Substitutions in a nanobody against a Bifidobacterium nucleotidyltransferase family protein

An asparagine stood out in the site on this target, a nucleotidyltransferase family protein from Bifidobacterium. It sat where the N-terminal strand gave way to a helix, and the starting nanobody met it with both backbone and side chains.

Target sequence: MTIKLDNGKLASIVKQYGVAELYVFGSVARDEALPDSDVDLLYRLKPGATLGMLSRQQLIDDLQHLFGREVSLLSYDSLIRHAQKSRASRMFLEHITPDLIRIV

Starting nanobody: QVQLQESGGGLVQPGGSLRLSCAASGSISSINSMGWYRQAPGKQREQVATIASSGTTNYADSVKGRFTISRDNAKNTVYLQMNSLKPEDTAVYYCNALLQDSSGYLLLSWGQGTQVTVSS

The predicted pose of the binder on its target:
Amino acid sequence: MTIKLDNGKLASIVKQYGVAELYVFGSVARDEALPDSDVDLLYRLKPGATLGMLSRQQLIDDLQHLFGREVSLLSYDSLIRHAQKSRASRMFLEHITPDLIRIV
Amino acid sequence: QVQLQESGGGLVQPGGSLRLSCAASGSISSINSMGWYRQAPGKQREQVATIASSGTTNYADSVKGRFTISRDNAKNTVYLQMNSLKPEDTAVYYCNALLQDSSGYLLLSWGQGTQVTVSS
């Protein structure tokens, strides 16, 4: 069992920051994570929502408290845009896509 | 506690069929989604098919048209019908479930895996 989250706290975070979609990927999503592994997360915001630098750090902090671990947070829309222009970003997106598990 | 139990794996000739089953049991309030994944020797685990509580399905390109995912909500069970099997489908198949337990937690749970071998 790789994930156990307080669903009420997750719902509150989603509402506070305008998160439309949230995915787990990487070793946690593949059931291959070590106990100290970071949780890799991919997010998409609701139309019209934005995150400034401070709000993005606050979201990371809240997710770290929710998961009880360090969190790596990436924007799904940003990754898609970069994949159109960069071989490295395209290869990364292709690598993680089979892992994606949508939790929001 | 929640447990997932796979069944239906085995040895089959190319072109053959198998049907996998995975039953979730325990203190479950609802199941958001269930899925089938596979891991071949030396490779990372990859998504094969998923099914949401709405009935929406997704498939890996490599299995579209050959595999069908379905579920029985009354039994908290997911199935994978695998037709036209190829040697490259050889792998351990795992089911998972994203679910809410009776205590208000969101859980991602995995089964133990079932071996599928496609060999002439």
């Amino acid at each position: 069992m790789t994930i156990k989250l307080d669903n009420g706290k997750l719902a509150s975070i989603v509402k506070q920051y305008g998160v439309a979609e949230l995915y787990v990927f990487g070793s946690v999503a593949r059931d291959e994570a070590l106990p100290d592994s970071d949780v890799d997360l991919l997010y998409r915001l609701k139309p019209g929502a934005t995150l400034g630098m401070l709000s993005r750090q606050q979201l990371i902090d809240d997710l770290q408290h929710l998961f009880g671990r360090e969190v790596s947070l990436l924007s799904y829309d940003s990754l898609i845009r970069h994949a159109q222009k960069s071989r490295a970003s395209r290869m990364f997106l292709e690598h993680i896509t089979p892992d994606l598990i949508r939790i929001v | 506690q929640v447990q997932l139990q796979e069944s239906g794996g085995g040895l089959v000739q190319p072109g053959g069929s198998l049907r996998l089953s995975c039953a979730a049991s325990g203190s479950i309030s609802s199941i958001n989604s269930m899925g089938w994944y596979r891991q071949a020797p030396g490779k990372q685990r990859e998504q094969v098919a998923t099914i949401a509580s709405s009935g929406t399905t997704n498939y890996a390109d490599s299995v579209k048209g050959r595999f069908t995912i379905s579920r029985d909500n009354a039994k908290n069970t997911v199935y994978l019908q695998m037709n036209s099997l190829k040697p490259e489908d050889t792998a351990v198949y795992y089911c998972n479930a994203l679910l809410q337990d009776s205590s208000g937690y969101l859980l991602l749970s995995w089964g133990q895996g079932t071996q599928v071998t496609v060999s002439s």

All structures and outcomes here were computed from models of the interface, not measured. Numbering is sequential along each chain and follows no antibody scheme. Target residues are labelled as such, and all others belong to the nanobody.

At the start, CDR3 lay along the target's first strand. G104 formed a backbone hydrogen bond with the asparagine, target N7, while L106 paired in the same way with target L5, and L108 with target T2 and I3. Nearby, L98 rested on target I103, and framework residues Q44, Q47 and W110 met target R30, P98 and D31, respectively. Each trial was built on the best design so far, called the incumbent, and compared with it.

1. Against the incumbent, the L106F variant lost heavily on predicted affinity. Besides pairing with target L5, the CDR3 leucine had packed against target N7, whereas the variant could not be placed with confidence. Phenylalanine is also hydrophobic, so the size or rigidity of its ring was the likelier problem.

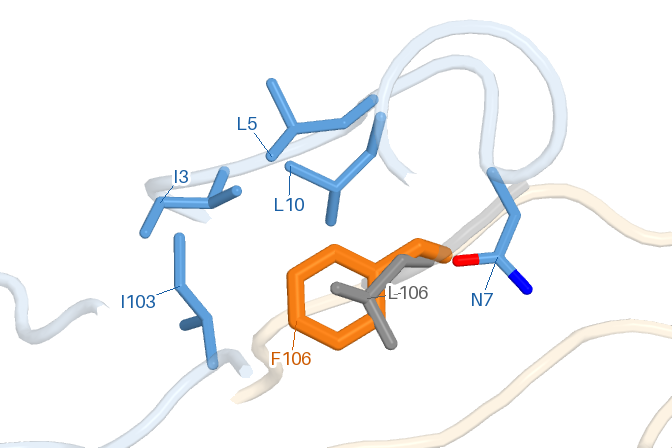
L106F laid onto the earlier pose, with the old side chain in gray, the new one in orange, and target I3, L5, N7, L10 and I103 in blue. Dashes in these pictures mark polar contacts in a single prediction; the description keeps to bonds found in a majority of the models.

2. L107M was predicted to be strongly unfavorable for binding. L107, also in CDR3, had lain against target M1 and K4, and no reliable pose emerged with methionine. The substitution is usually considered mild, but a flexible, unbranched chain may have filled this spot less well.

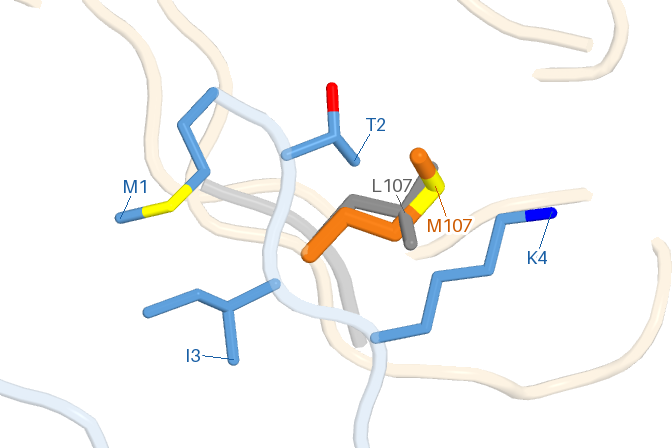
L107M beside target M1, T2, I3 and K4.

3. With L98I and L107W, the modelled complex seemed far more loosely bound. The leucines had covered target I103 and target M1 and K4, respectively, and the variant's placement was uncertain. Isoleucine branches closer to the backbone and tryptophan adds considerable bulk, but their effects could not be separated.

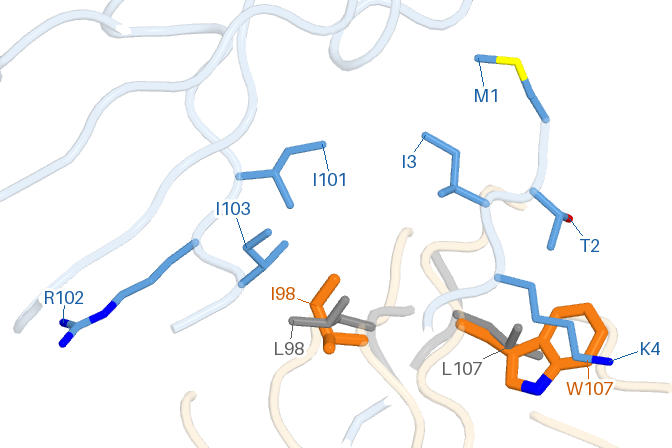
L107W and L98I with target M1 to K4 and I101 to I103.

4. Incorporating L98G and L106K sharply reduced predicted affinity. No dependable pose replaced the one in which L98 met target I103 and L106 met target L5 and N7. Glycine removed a hydrophobic side chain and lysine brought a charge to the paired strand, and either could have been costly.

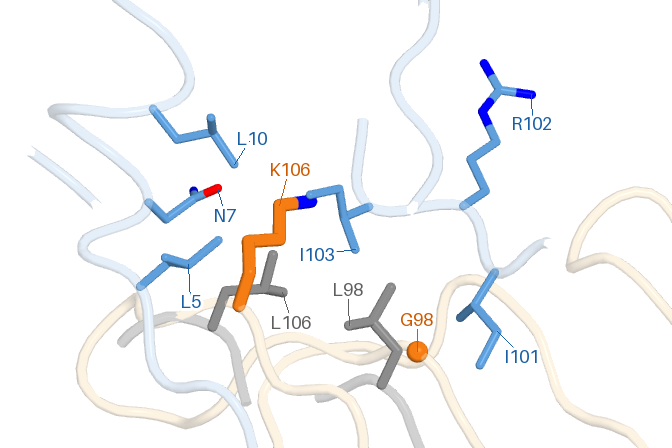
L106K and L98G near target L5, N7, L10 and I103.

5. The computed outcome of L108F was a greatly destabilized complex. L108 had packed against target I3 and I101, bridging two target strands from the end of CDR3. The variant lacked a convincing pose, perhaps because a flat ring fitted poorly against those branched side chains.

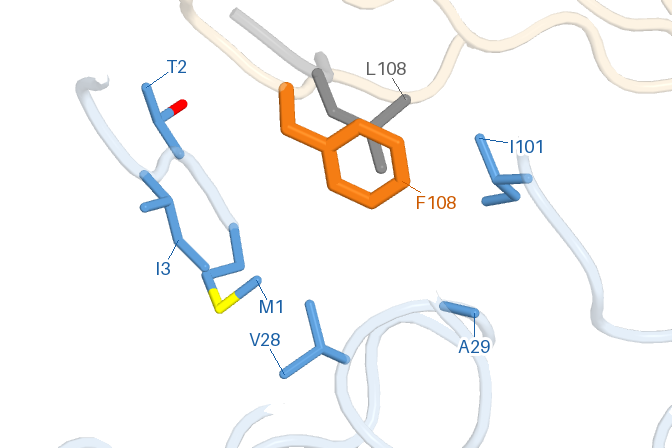
L108F among target I3, V28, A29 and I101.

6. The L107S variant fell far behind the incumbent on predicted affinity. Serine gave up the packing on target M1 and K4 and found no lasting partner, and the nanobody shifted. S33 and T50 gained hydrogen bonds to target R102, as did Y37 to the backbone of target L100. Meanwhile, G104 lost its backbone bond with target N7, Y105 left target L5, and Q44 left target R30. The new polar contacts apparently could not make up for the disturbed strand.

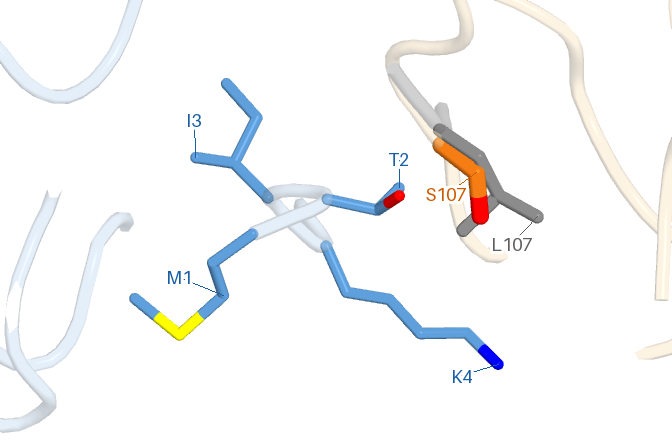
L107S alongside target M1 through K4.

7. L107E was highly unfavorable for binding in the model. Glutamate could in principle pair with target K4, but the variant had no trustworthy pose. As with methionine and serine, this suggested that leucine's nonpolar shape against target M1 and K4 was what counted. A lysine offers a hydrocarbon stem for packing as well as a charge.

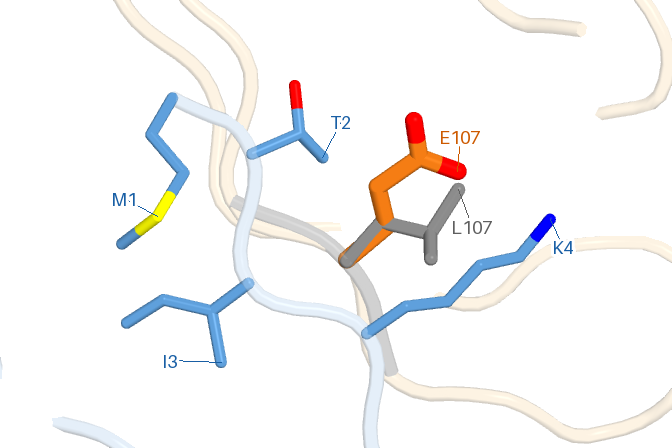
L107E next to target M1, T2, I3 and K4.

8. With Y105N and L107F, the predicted complex appeared much looser. Y105 in CDR3 had stretched across target K4, L5 and D6, beside L107 on target M1 and K4. One position lost a ring and the other gained one, and with the new pose in doubt, neither could be singled out.

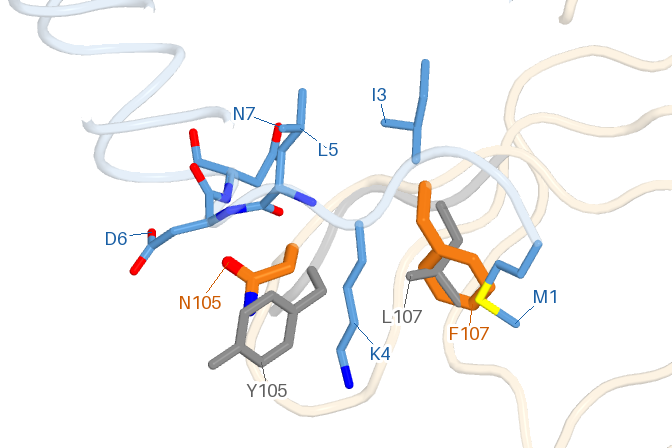
Y105N and L107F laid onto the earlier pose, with target M1, K4, L5 and D6.

9. Introducing L106H and L107Q cut expected affinity steeply. These leucines had contacted the target from M1 to N7, and the variant found no clear binding position. More polar side chains plausibly suited that stretch less well, though the share of each was unknown.

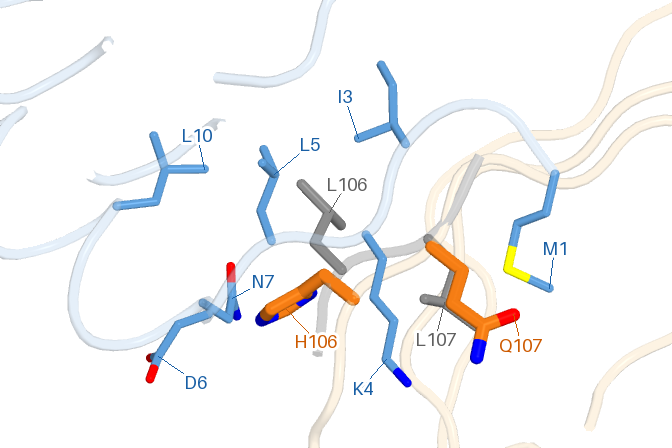
L106H and L107Q overlaid on the earlier pose, near target M1, K4, L5 and N7.

10. The modelled outcome of L98I and Y105H was a much less stable complex. Residue 98 traded target I103 for target I101, which W110 now also touched. Histidine kept the tyrosine's contacts with target K4 and L5 but not with target D6. Its shorter reach may have mattered, as may the rearrangement at position 98.

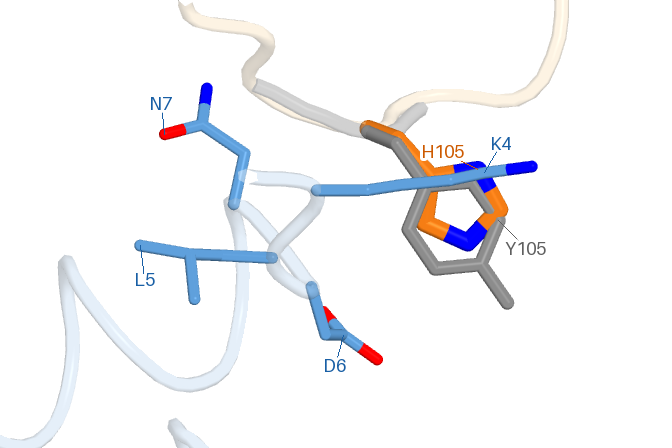
Y105H beside target K4, L5, D6 and N7.

11. Against the incumbent, the Y105D variant lost by a wide margin on computed affinity. The ring that had covered target K4, L5 and D6 was gone, and the pose became unreliable. Aspartate offers little packing surface, and its charge may also have been repelled by target D6. The starting design was still the incumbent.

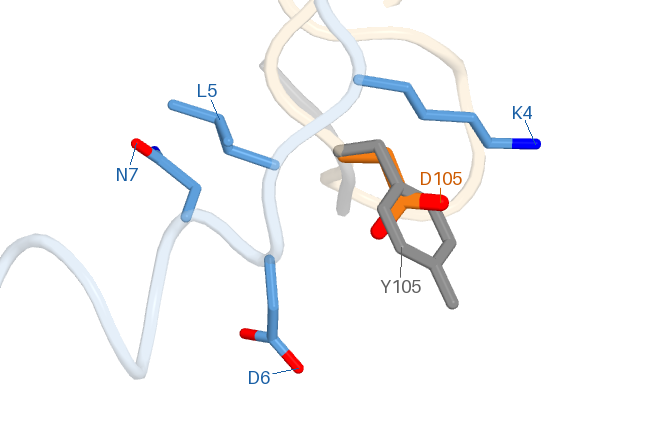
Y105D set onto the earlier pose, with target K4 through N7.

12. G104D and S109L together were predicted to be favorable for binding. At CDR3 position 104, aspartate kept the backbone bond with target N7 and added a further hydrogen bond to it, as a carboxylate readily can with an amide. S109 had only grazed target M1, and leucine there made no consistent contact. The contacts pointed toward D104, but neither substitution was tested alone. Both were carried forward in the new incumbent.

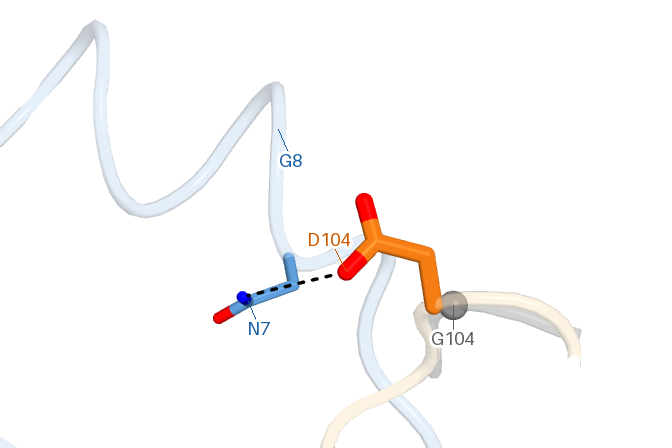
G104D with target N7 and G8.

13. With A52S, the modelled complex seemed about as tightly bound as before. Neither alanine nor serine at this CDR2 position held a contact with the target, so the added hydroxyl presumably had nothing there to engage. The substitution was not kept.

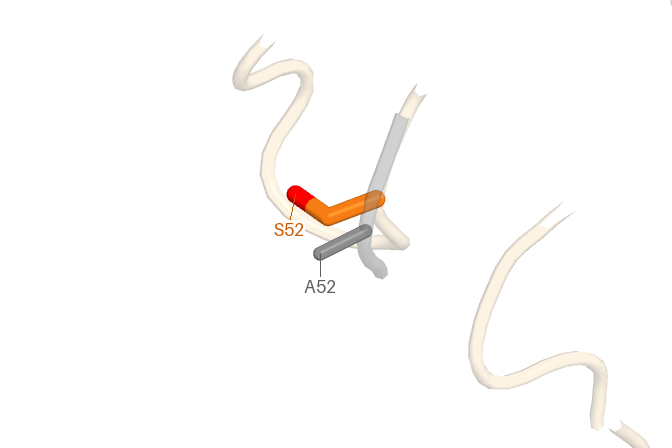
A52S, with no target residue close enough to be drawn.

14. Incorporating Y105L greatly lowered predicted affinity. Leucine stayed on target K4 but no longer covered target L5 or D6, and neighboring D104 lost its added hydrogen bond to target N7. Hydrophobicity alone seemed insufficient without tyrosine's length and broad face, and Y105 was retained.

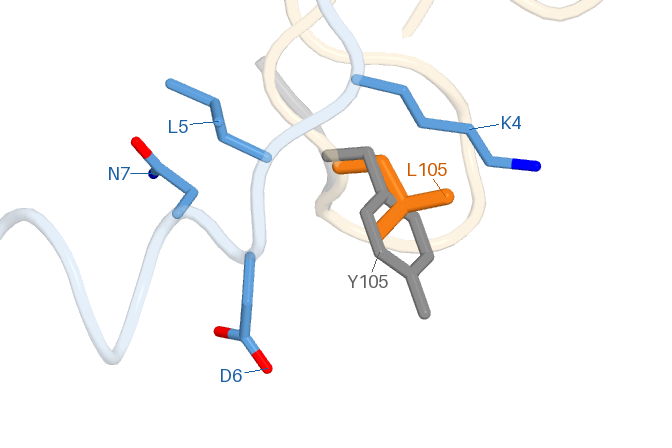
Y105L near target K4, L5, D6 and N7.

15. The computed outcome of Q100E was a complex of essentially unchanged stability. Q100 in CDR3 had hydrogen-bonded to target N7 in the starting design but only brushed it in the incumbent. Glutamate made such a bond again, and Q44 gained one to target H95. These additions did not explain the tie, and the incumbent stood.

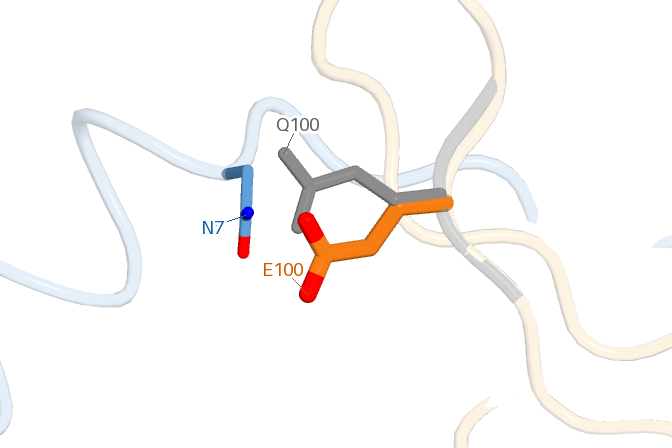
Q100E beside target N7.

16. The Y105T variant trailed the incumbent badly on predicted affinity. Where tyrosine had spanned target K4, L5 and D6, threonine yielded no credible pose. Like the other replacements tried here, it was smaller than tyrosine and probably could not cover the same surface. It was discarded.

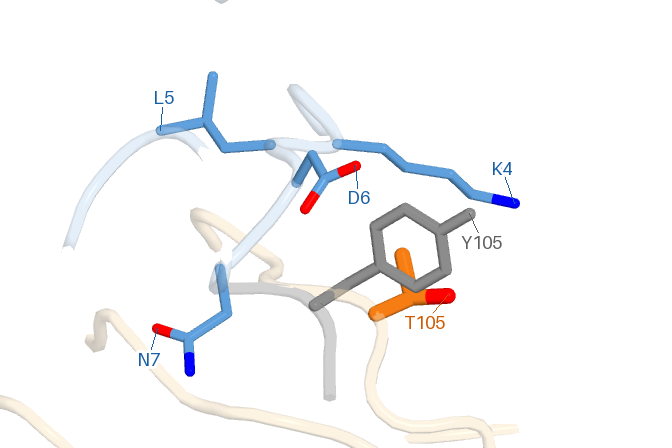
Y105T alongside target K4 through N7.

17. L98V was favorable for binding in the prediction. Valine kept the packing on target I103, and L106 now reached that residue too. Trimming one carbon may have let these hydrophobic side chains settle together more closely. The variant became the incumbent.

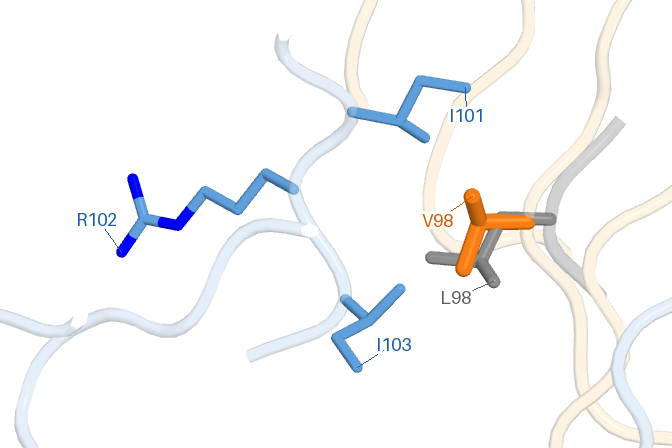
L98V with target I101, R102 and I103.

18. With Q100I, the modelled complex seemed more tightly bound. Glutamine had made only glancing contact with target N7, whereas isoleucine packed against it. Since glutamate's hydrogen bond had brought no gain, this position appeared to benefit more from nonpolar packing, even against a polar residue. The substitution was kept.

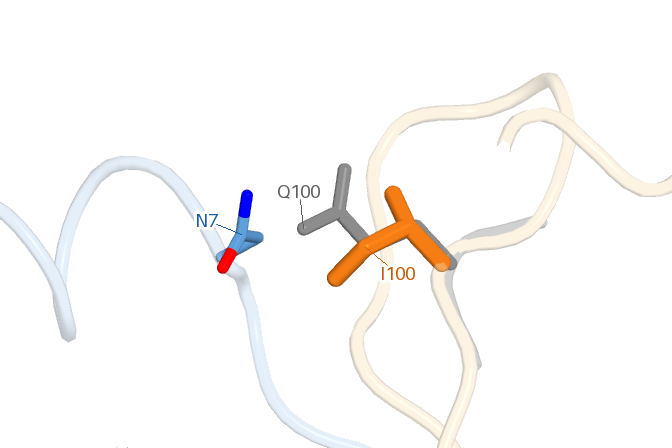
Q100I next to target N7.

The best design overall carried L98V, Q100I, G104D and S109L. It was predicted to bind far better than the starting nanobody, and its interface was modelled with confidence.

Final nanobody: QVQLQESGGGLVQPGGSLRLSCAASGSISSINSMGWYRQAPGKQREQVATIASSGTTNYADSVKGRFTISRDNAKNTVYLQMNSLKPEDTAVYYCNAVLIDSSDYLLLLWGQGTQVTVSS

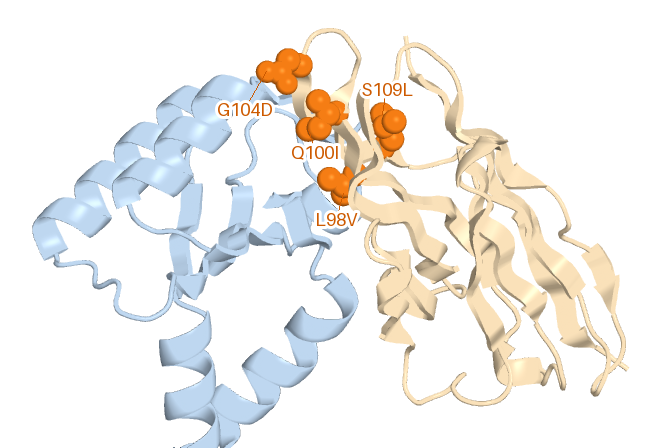
The whole final complex, with the target in pale blue, the nanobody in pale orange, and the side chains changed by L98V, Q100I, G104D and S109L as orange spheres.

Against this target, the predictions favored a CDR3 that paired with the N-terminal strand and the start of the following helix, through the backbones of positions 104, 106 and 108. Along that stretch they preferred tyrosine at 105 across target K4, L5 and D6, followed by three leucines: L106 on target L5 and I103, L107 on target M1 and K4, and L108 on target I3 and I101. The framework supplied further contacts, none tested by substitution. In the final model, Y37 bonded to the backbone of target L100, Q44 and R45 lay on target R30, Q47 met target P98, and W110 engaged target A29, D31 and I101.

Around that core, the predictions favored a compact valine at 98 against target I103 and a branched, nonpolar isoleucine at 100 against target N7. Aspartate at 104, hydrogen-bonded to target N7, was supported only in combination with leucine at 109, which packed on target M1 in the final model. The predictions argued against smaller side chains at 105, phenylalanine at 106 or 108, and polar, acidic or even methionine replacements at 107. Additional hydrogen bonds did not by themselves improve predicted binding, and every gain came with Y105 through L108 left intact.